Substitutions in a minibinder against a Spirochaeta aurantia protein

The target was the uncharacterized 12.7 kDa protein in the trpE 5' region of Spirochaeta aurantia. The site comprised several strands and their neighbouring loops, against which the 86-residue binder placed three helices and two loops. All structures and effects on binding were computed rather than measured, and may be mistaken.

Target sequence: MATDASYAAFVVDQAGPRLRVRVGRMFGEYALYVDEKVVGFLCDNRTLLKPTDAGREFFENPEIGHPYPGAKDYWVADDVVEEAPRFQDLLRVTAAALPAPKPRKAKTKTPGAQP

Starting binder: NNYDYGPSAYEIIRKAKEKLLDEFLSNGGKVSKKTIERLEKYVPYMEEIVKDFIEENSDYEDLVEFGKHLLRELKSIKEILKKAKQ

At the outset, binder Ala9, Ile49, Val50, Phe53 and Leu70 surrounded target Phe27, while binder Phe53, Leu63 and Phe66 met target Met26. Each trial modified the reference, meaning the best design up to that point, and was compared with it.

Trial 1. The binder received phenylalanine in place of His69, a helix 3 residue that lay against target Tyr68. With this substitution, predicted affinity stayed about where it was, and the starting design remained the reference. Phe69 touched both Tyr68 and Pro69 of the target, so one flat ring apparently stood in for another, with no evident benefit from the added contact.

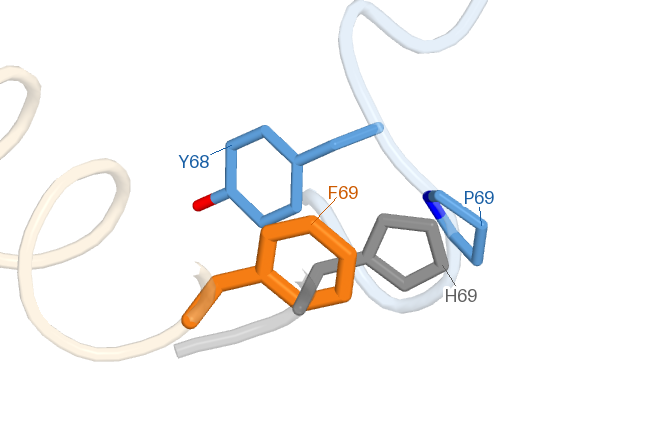
Phenylalanine (orange) in place of binder His69 (gray), with target Tyr68 and Pro69 (blue). Throughout, dashed lines are the polar contacts of just the one model drawn; some don't hold up in repeat predictions, and the text doesn't count them.

Trial 2. Leucine was put in place of Phe53 and tryptophan in place of Tyr60. Phe53, in helix 2, had contacted target Met26 and Phe27; the loop residue Tyr60 had touched target Tyr33, Lys37 and Val38 and hydrogen-bonded to the Glu36 backbone. The variant's predicted affinity sank far below the reference, and it was discarded. Its placement on the target was too uncertain to assign contacts. A lost ring at 53 or an oversized one at 60 could have been responsible.

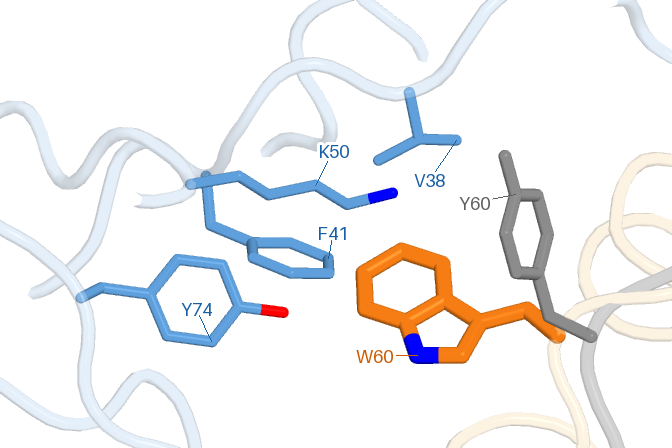
Tryptophan in place of Tyr60, with the earlier binder overlaid on the new pose, and target Val38, Phe41, Lys50 and Tyr74.

Trial 3. Two loops were changed, with aspartate in place of Ser8 and asparagine in place of Asp59. Ser8 had touched target Ala2, Gly28 and Glu29, hydrogen-bonding to the last, while Asp59 had grazed target Arg104. The pair greatly improved predicted binding and gave the new reference. Asp8 made only faint contacts, but binder Pro7 gained a backbone hydrogen bond with target Gly28. Asn59 lay against target Lys102 and Arg104 and bonded to the Lys102 backbone, plausibly because an amide can donate a hydrogen bond where a carboxylate cannot. Neither substitution could be credited separately.

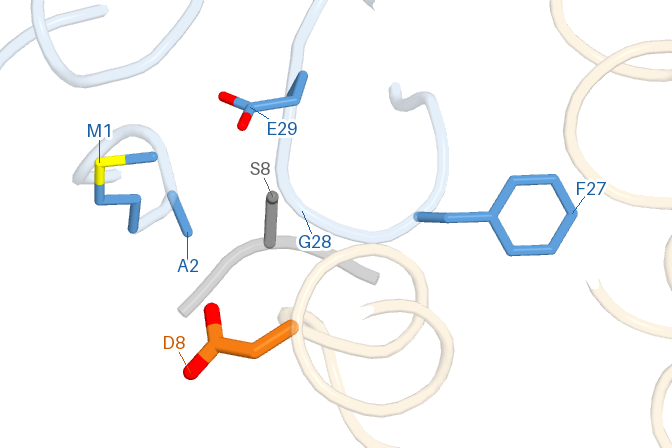
Aspartate in place of Ser8, with target Ala2, Phe27, Gly28 and Glu29.

Trial 4. The variant carried methionine in place of Tyr60 and, in helix 3, phenylalanine in place of Leu63. Tyr60 had engaged target Tyr33, Glu36, Val38 and Pro101, and Leu63 had touched target Met26. With these substitutions, predicted affinity fell sharply, and neither was kept. Phe63 reached further across the target strands, but Met60 retained only target Tyr33. Losing the tyrosine ring and its hydrogen bonds to target Glu36 may have outweighed the added nonpolar contact.

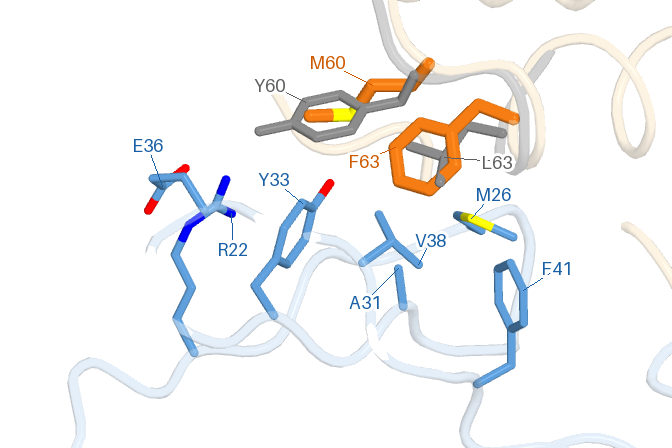
Methionine in place of Tyr60 and phenylalanine in place of Leu63, with target Met26, Tyr33, Glu36, Val38 and Phe41.

Trial 5. Threonine was put in place of Val50, which met target Phe27 from helix 2. The variant's predicted affinity stayed level with the reference, which was retained. Thr50, similar in shape but more polar, only brushed that ring, suggesting that close contact from this position was dispensable.

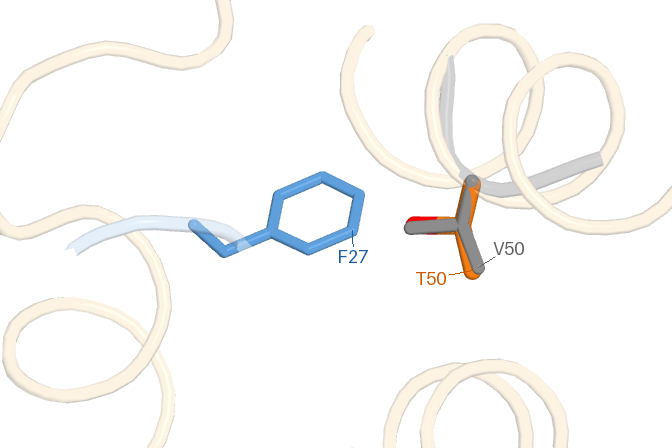
Threonine in place of Val50, with target Phe27.

Trial 6. The binder received phenylalanine in place of Val50 and tyrosine in place of His69, which had touched target Phe27 and Tyr68, respectively. The pair made little difference to predicted binding and was not carried forward. Both contacts persisted, and Tyr69 also reached target Pro69. Position 50 appeared tolerant of size, and position 69 again accepted an aromatic ring.

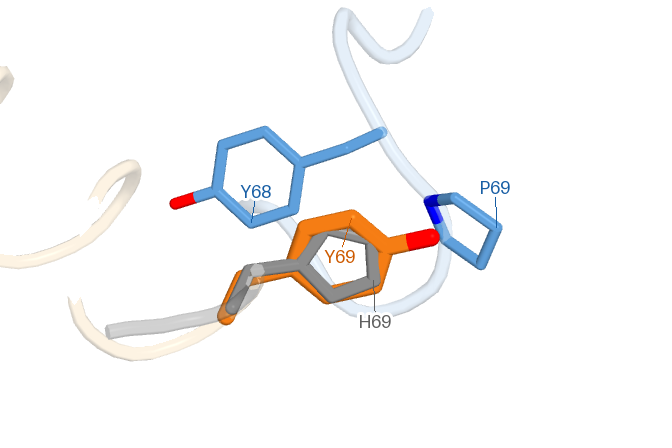
Tyrosine in place of His69, with target Tyr68 and Pro69.

Trial 7. Leucine was put in place of Glu11, which met target Met1 from helix 1, and valine in place of His69, beside target Tyr68. With both present, predicted affinity dropped steeply, and the reference stood. Leu11 scarcely reached Met1, Val69 still touched Tyr68, and binder Ala9 lost its packing and backbone hydrogen bond with target Phe27. Either a short, branched residue at 69 or the loss of glutamate at 11 may have unsettled the interface.

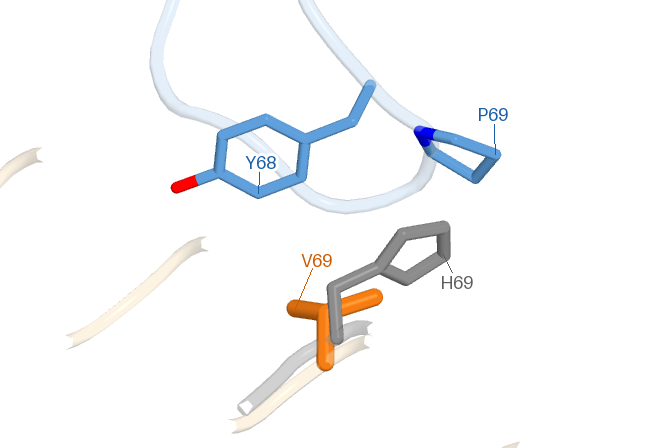
Valine in place of His69, with target Tyr68 and Pro69.

Trial 8. The variant carried histidine in place of Asp8, which had grazed target Ala2, Phe27 and Gly28, and tyrosine in place of Asn59, which had bonded to the target Lys102 backbone. Its predicted affinity sank below the reference, and it was set aside. His8 remained peripheral, while Tyr59 lay along target Lys102 to Lys105 and bonded to the Lys105 backbone instead. The broader contact perhaps failed to repay lost hydrogen bonds, including that between binder Pro7 and target Gly28.

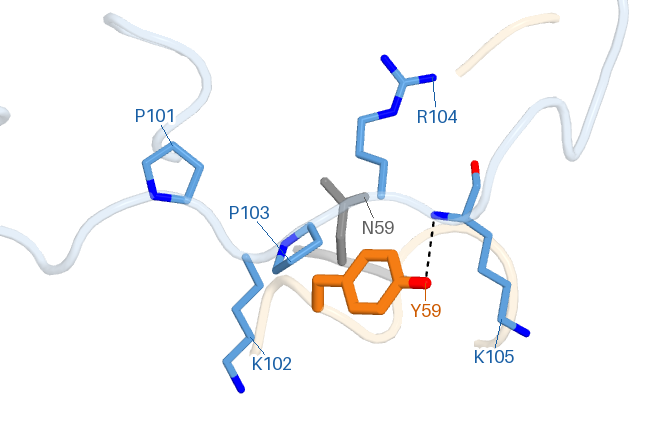
Tyrosine in place of Asn59, with target Pro101 to Lys105.

Trial 9. Glutamate was put in place of Asp62, a helix 3 residue that touched target Val38 and formed a salt bridge with Lys50. The substitution slightly improved predicted binding and entered the reference. Glu62 kept both interactions and added packing against target Phe41 and Lys50. Its extra methylene probably supplied reach and nonpolar surface while preserving the charge.

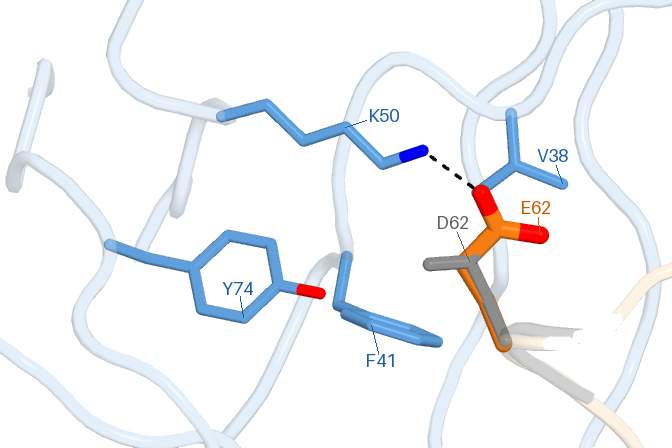
Glutamate in place of Asp62, with target Val38, Phe41, Lys50 and Tyr74.

Trial 10. The binder received aspartate in place of Glu56, which formed a salt bridge from helix 2 to target Arg104, and isoleucine in place of Leu63, beside target Met26. With this pair, predicted affinity was essentially unchanged, as was the reference. Asp56 paired with target Lys107 instead, and Ile63 added target Val38 and Phe41. This basic stretch of the target seemed to offer alternative partners for an acidic side chain.

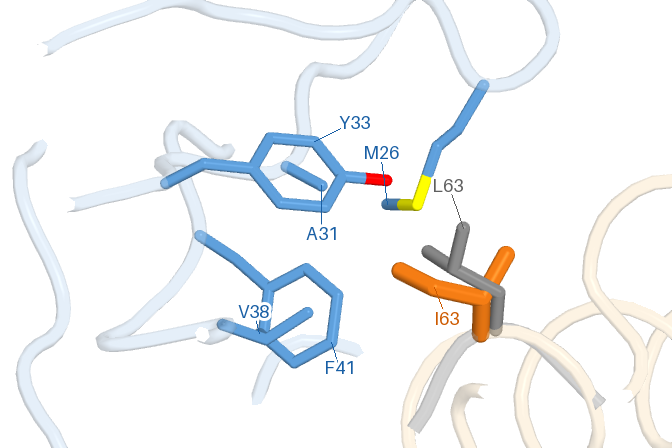
Isoleucine in place of Leu63, with target Met26, Val38 and Phe41.

Trial 11. Glycine was put in place of Ala9, a helix 1 residue that both packed against target Phe27 and shared a backbone hydrogen bond with it. The variant's computed affinity stayed level with the reference, and alanine was retained. Gly9 lost the packing but kept the bond, so the methyl group apparently contributed little.

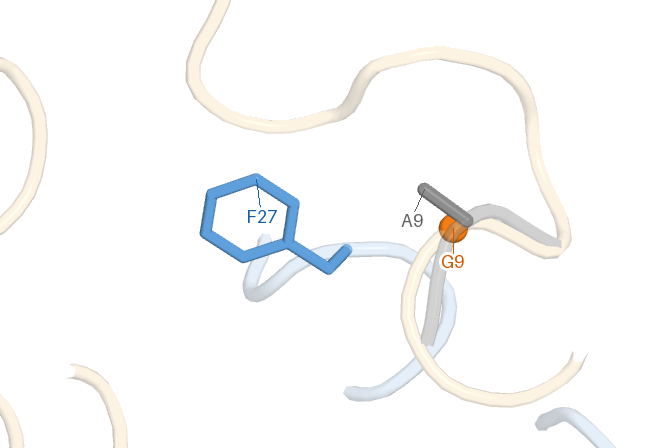
Glycine in place of Ala9, with target Phe27.

Trial 12. The variant carried tyrosine in place of Asp4, a loop residue without a stable target contact, and aspartate in place of Glu62, which engaged target Val38, Phe41 and Lys50. The pair did not appreciably move predicted binding and was not adopted. Tyr4 found no lasting partner, and Asp62 kept the Lys50 salt bridge, consistent with only a small difference between the two acids.

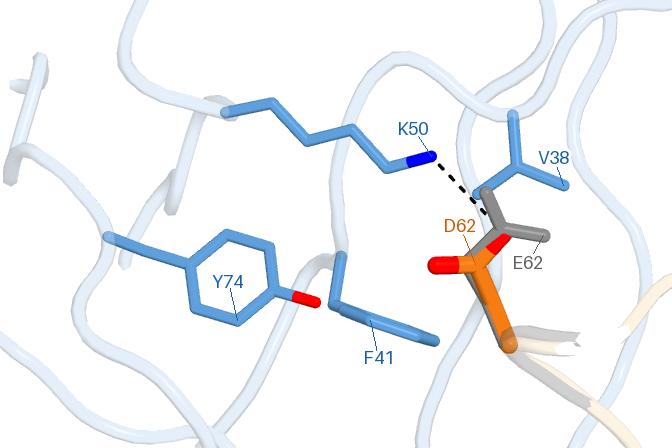
Aspartate in place of Glu62, with target Val38, Phe41, Lys50 and Tyr74.

Trial 13. Tyrosine in place of the unengaged Asp4 was tested alone. With this substitution, predicted affinity stayed about where it was, and the reference was kept. Tyr4 now rested on target Arg25 and Phe27. These contacts had been absent in trial 12, so the loop may have been too mobile to profit from them.

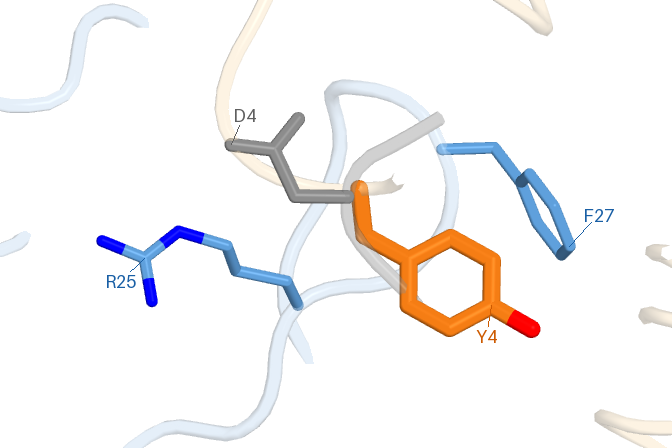
Tyrosine in place of Asp4, with target Arg25 and Phe27.

Trial 14. Phenylalanine was put in place of Arg14, which grazed target Met1 from helix 1, and methionine in place of Leu63, beside target Met26. The variant's predicted affinity fell below the reference, and it was dropped. Phe14 made no stable contact, whereas Met63 added target Ala31, Val38 and Phe41. Binder Tyr10 and Met46 lost contacts with target Phe27, a possible cause that could not be traced to either substitution.

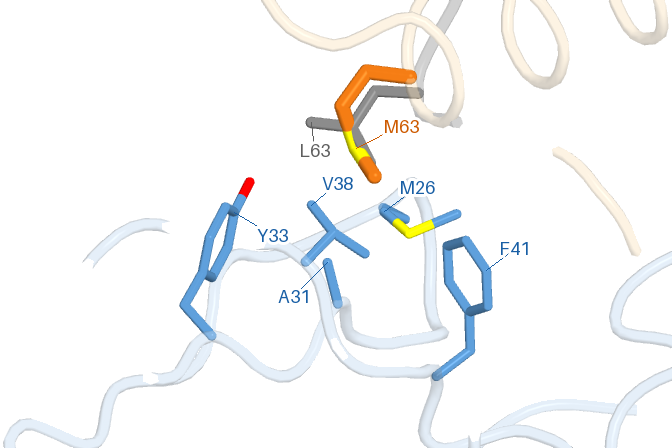
Methionine in place of Leu63, with target Met26, Ala31, Val38 and Phe41.

Trial 15. The binder received asparagine in place of Ala9, a partner of target Phe27, and methionine in place of Phe66, which met target Met26 and Tyr68 from helix 3. The pair impaired predicted binding and was not kept. Asn9 still touched Phe27 but lacked the backbone hydrogen bond, and Met66 retained both partners. The missing bond, or the exchange of a rigid ring for a flexible chain, may explain the decline.

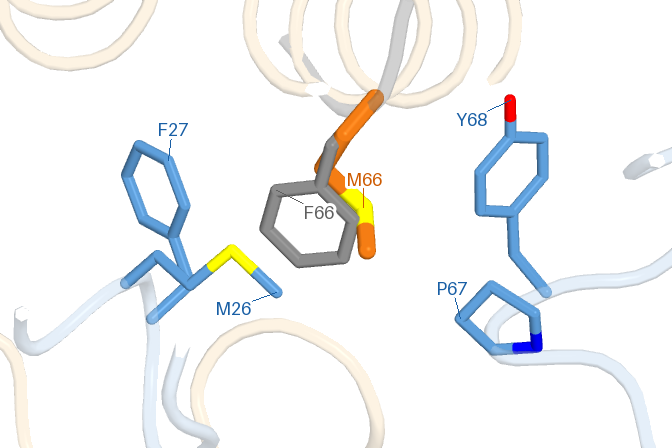
Methionine in place of Phe66, with target Met26, Phe27, Pro67 and Tyr68.

Trial 16. Isoleucine was put in place of Phe53, beside target Met26 and Phe27, and tyrosine in place of Asn59, beside target Lys102 and Arg104. With these substitutions, predicted affinity fell greatly, and the reference stood. Ile53 kept its partners, but binder Met46 and Ile49 lost target Phe27, and binder Phe66 lost target Met26. Tyr59 lay along target Pro101 to Arg104 without a hydrogen bond. The ring at 53 may have organized the surrounding nonpolar cluster, although its effect was not isolated.

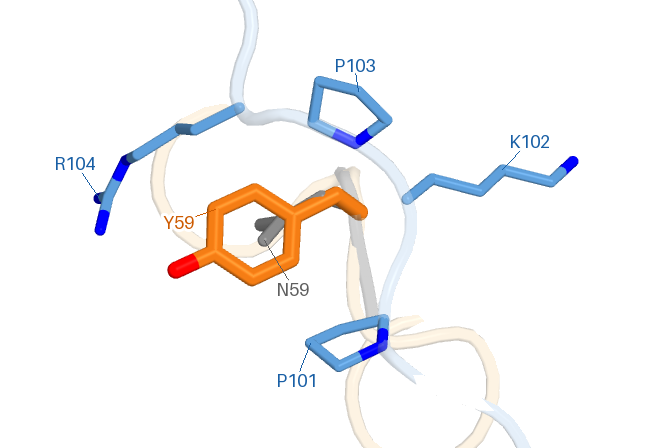
Tyrosine in place of Asn59, with target Pro101 to Arg104.

Trial 17. The variant carried aspartate in place of Pro7, a loop residue that by then only skimmed target Ala2, Phe27 and Gly28, and phenylalanine in place of His69, beside target Tyr68. Its predicted affinity rose above the reference, which it replaced. Asp7 formed a backbone hydrogen bond with target Gly28, binder Tyr5 formed another with target Phe27, and Phe69 added target Pro69. Because Phe69 alone had been neutral in trial 1, a better-seated loop was the likelier explanation, though that comparison involved an earlier reference.

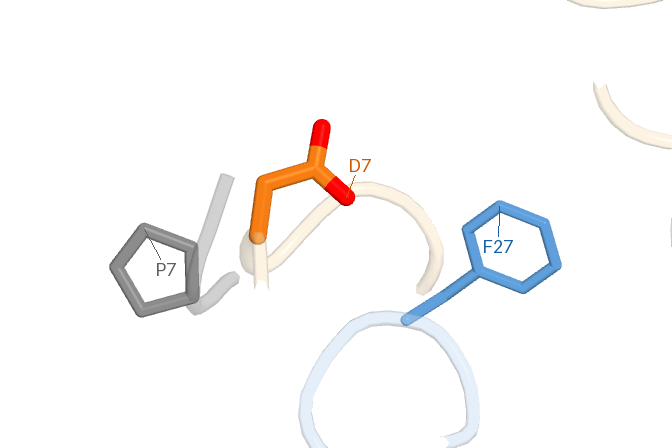
Aspartate in place of Pro7, with target Phe27.

Trial 18. Helix 3 received tyrosine in place of Glu65, which had brushed target Tyr68, and isoleucine in place of Phe69, which had covered target Tyr68 and Pro69. The pair severely impaired predicted binding and was discarded. Both new residues touched Tyr68, but the Pro69 contact disappeared, and binder Tyr3 took over from Tyr5 at target Arg25 and Phe27. As in trial 7, a branched aliphatic residue may have been a poor substitute for a ring, though Tyr65 could also have contributed.

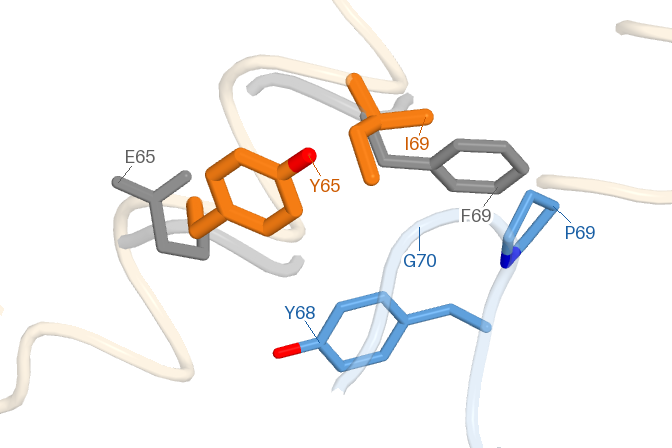
Tyrosine in place of Glu65 and isoleucine in place of Phe69, with target Tyr68, Pro69 and Gly70.

Trial 19. Leucine was put in place of Glu11, beside target Met1, and isoleucine in place of Phe66, beside target Met26 and Tyr68. With this pair, predicted affinity fell, and the reference was retained. The binder shifted on the target: Leu11 only grazed target Phe27, Ile66 added target Phe41, and binder Tyr5 lost target Arg25 and Phe27. Either substitution might have caused this displacement.

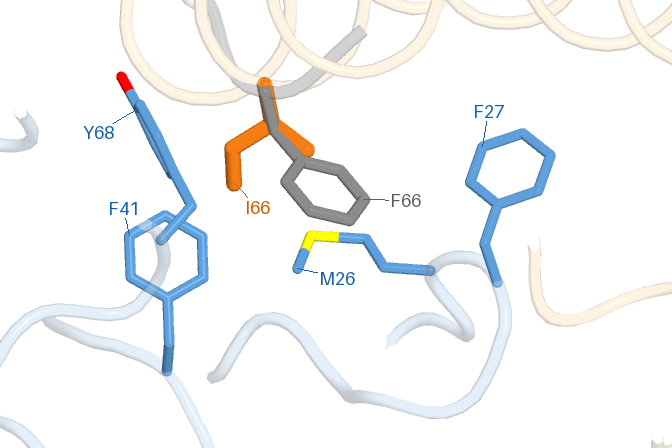
Isoleucine in place of Phe66, with target Met26, Phe27, Phe41 and Tyr68.

The best design overall came from trial 17 and differed from the start by Asp7, Asp8, Asn59, Glu62 and Phe69. Its predicted binding was far better than that of the starting design, and its interface was modelled with confidence.

Final binder: NNYDYGDDAYEIIRKAKEKLLDEFLSNGGKVSKKTIERLEKYVPYMEEIVKDFIEENSNYEELVEFGKFLLRELKSIKEILKKAKQ

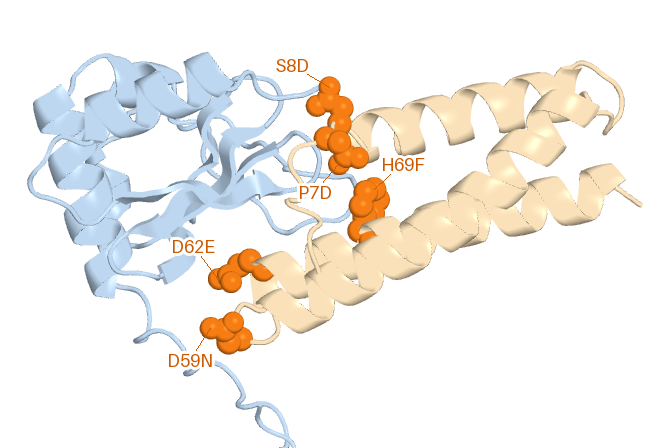
The final complex, with the target in pale blue, the binder in pale orange and side chains that differ from the start as orange spheres.

The predictions favored a nonpolar cradle for target Met26 and Phe27, built from binder Met46, Ile49, Val50, Phe53, Phe66 and Leu70, together with backbone hydrogen bonds from binder positions 5, 7, 9 and 10 to target Phe27 and Gly28. Aspartates at 7 and 8 and a small residue at 9 suited this arrangement. Around it, they favored an amide at 59 for the target Lys102 backbone, tyrosine at 60 for target Tyr33, Glu36 and Val38, an acid at 62 (marginally glutamate) for target Lys50, and an aromatic ring at 69 for target Tyr68.

The predictions argued against aliphatic residues at 53, 66 or 69, replacement of Tyr60, tyrosine at 59 and leucine at 11, although each of these was seen only alongside another substitution. Variants that added nonpolar contact at 4 or 63 brought no predicted gain, so preserving the aromatic packing and backbone pairing appeared more useful than simply enlarging the interface.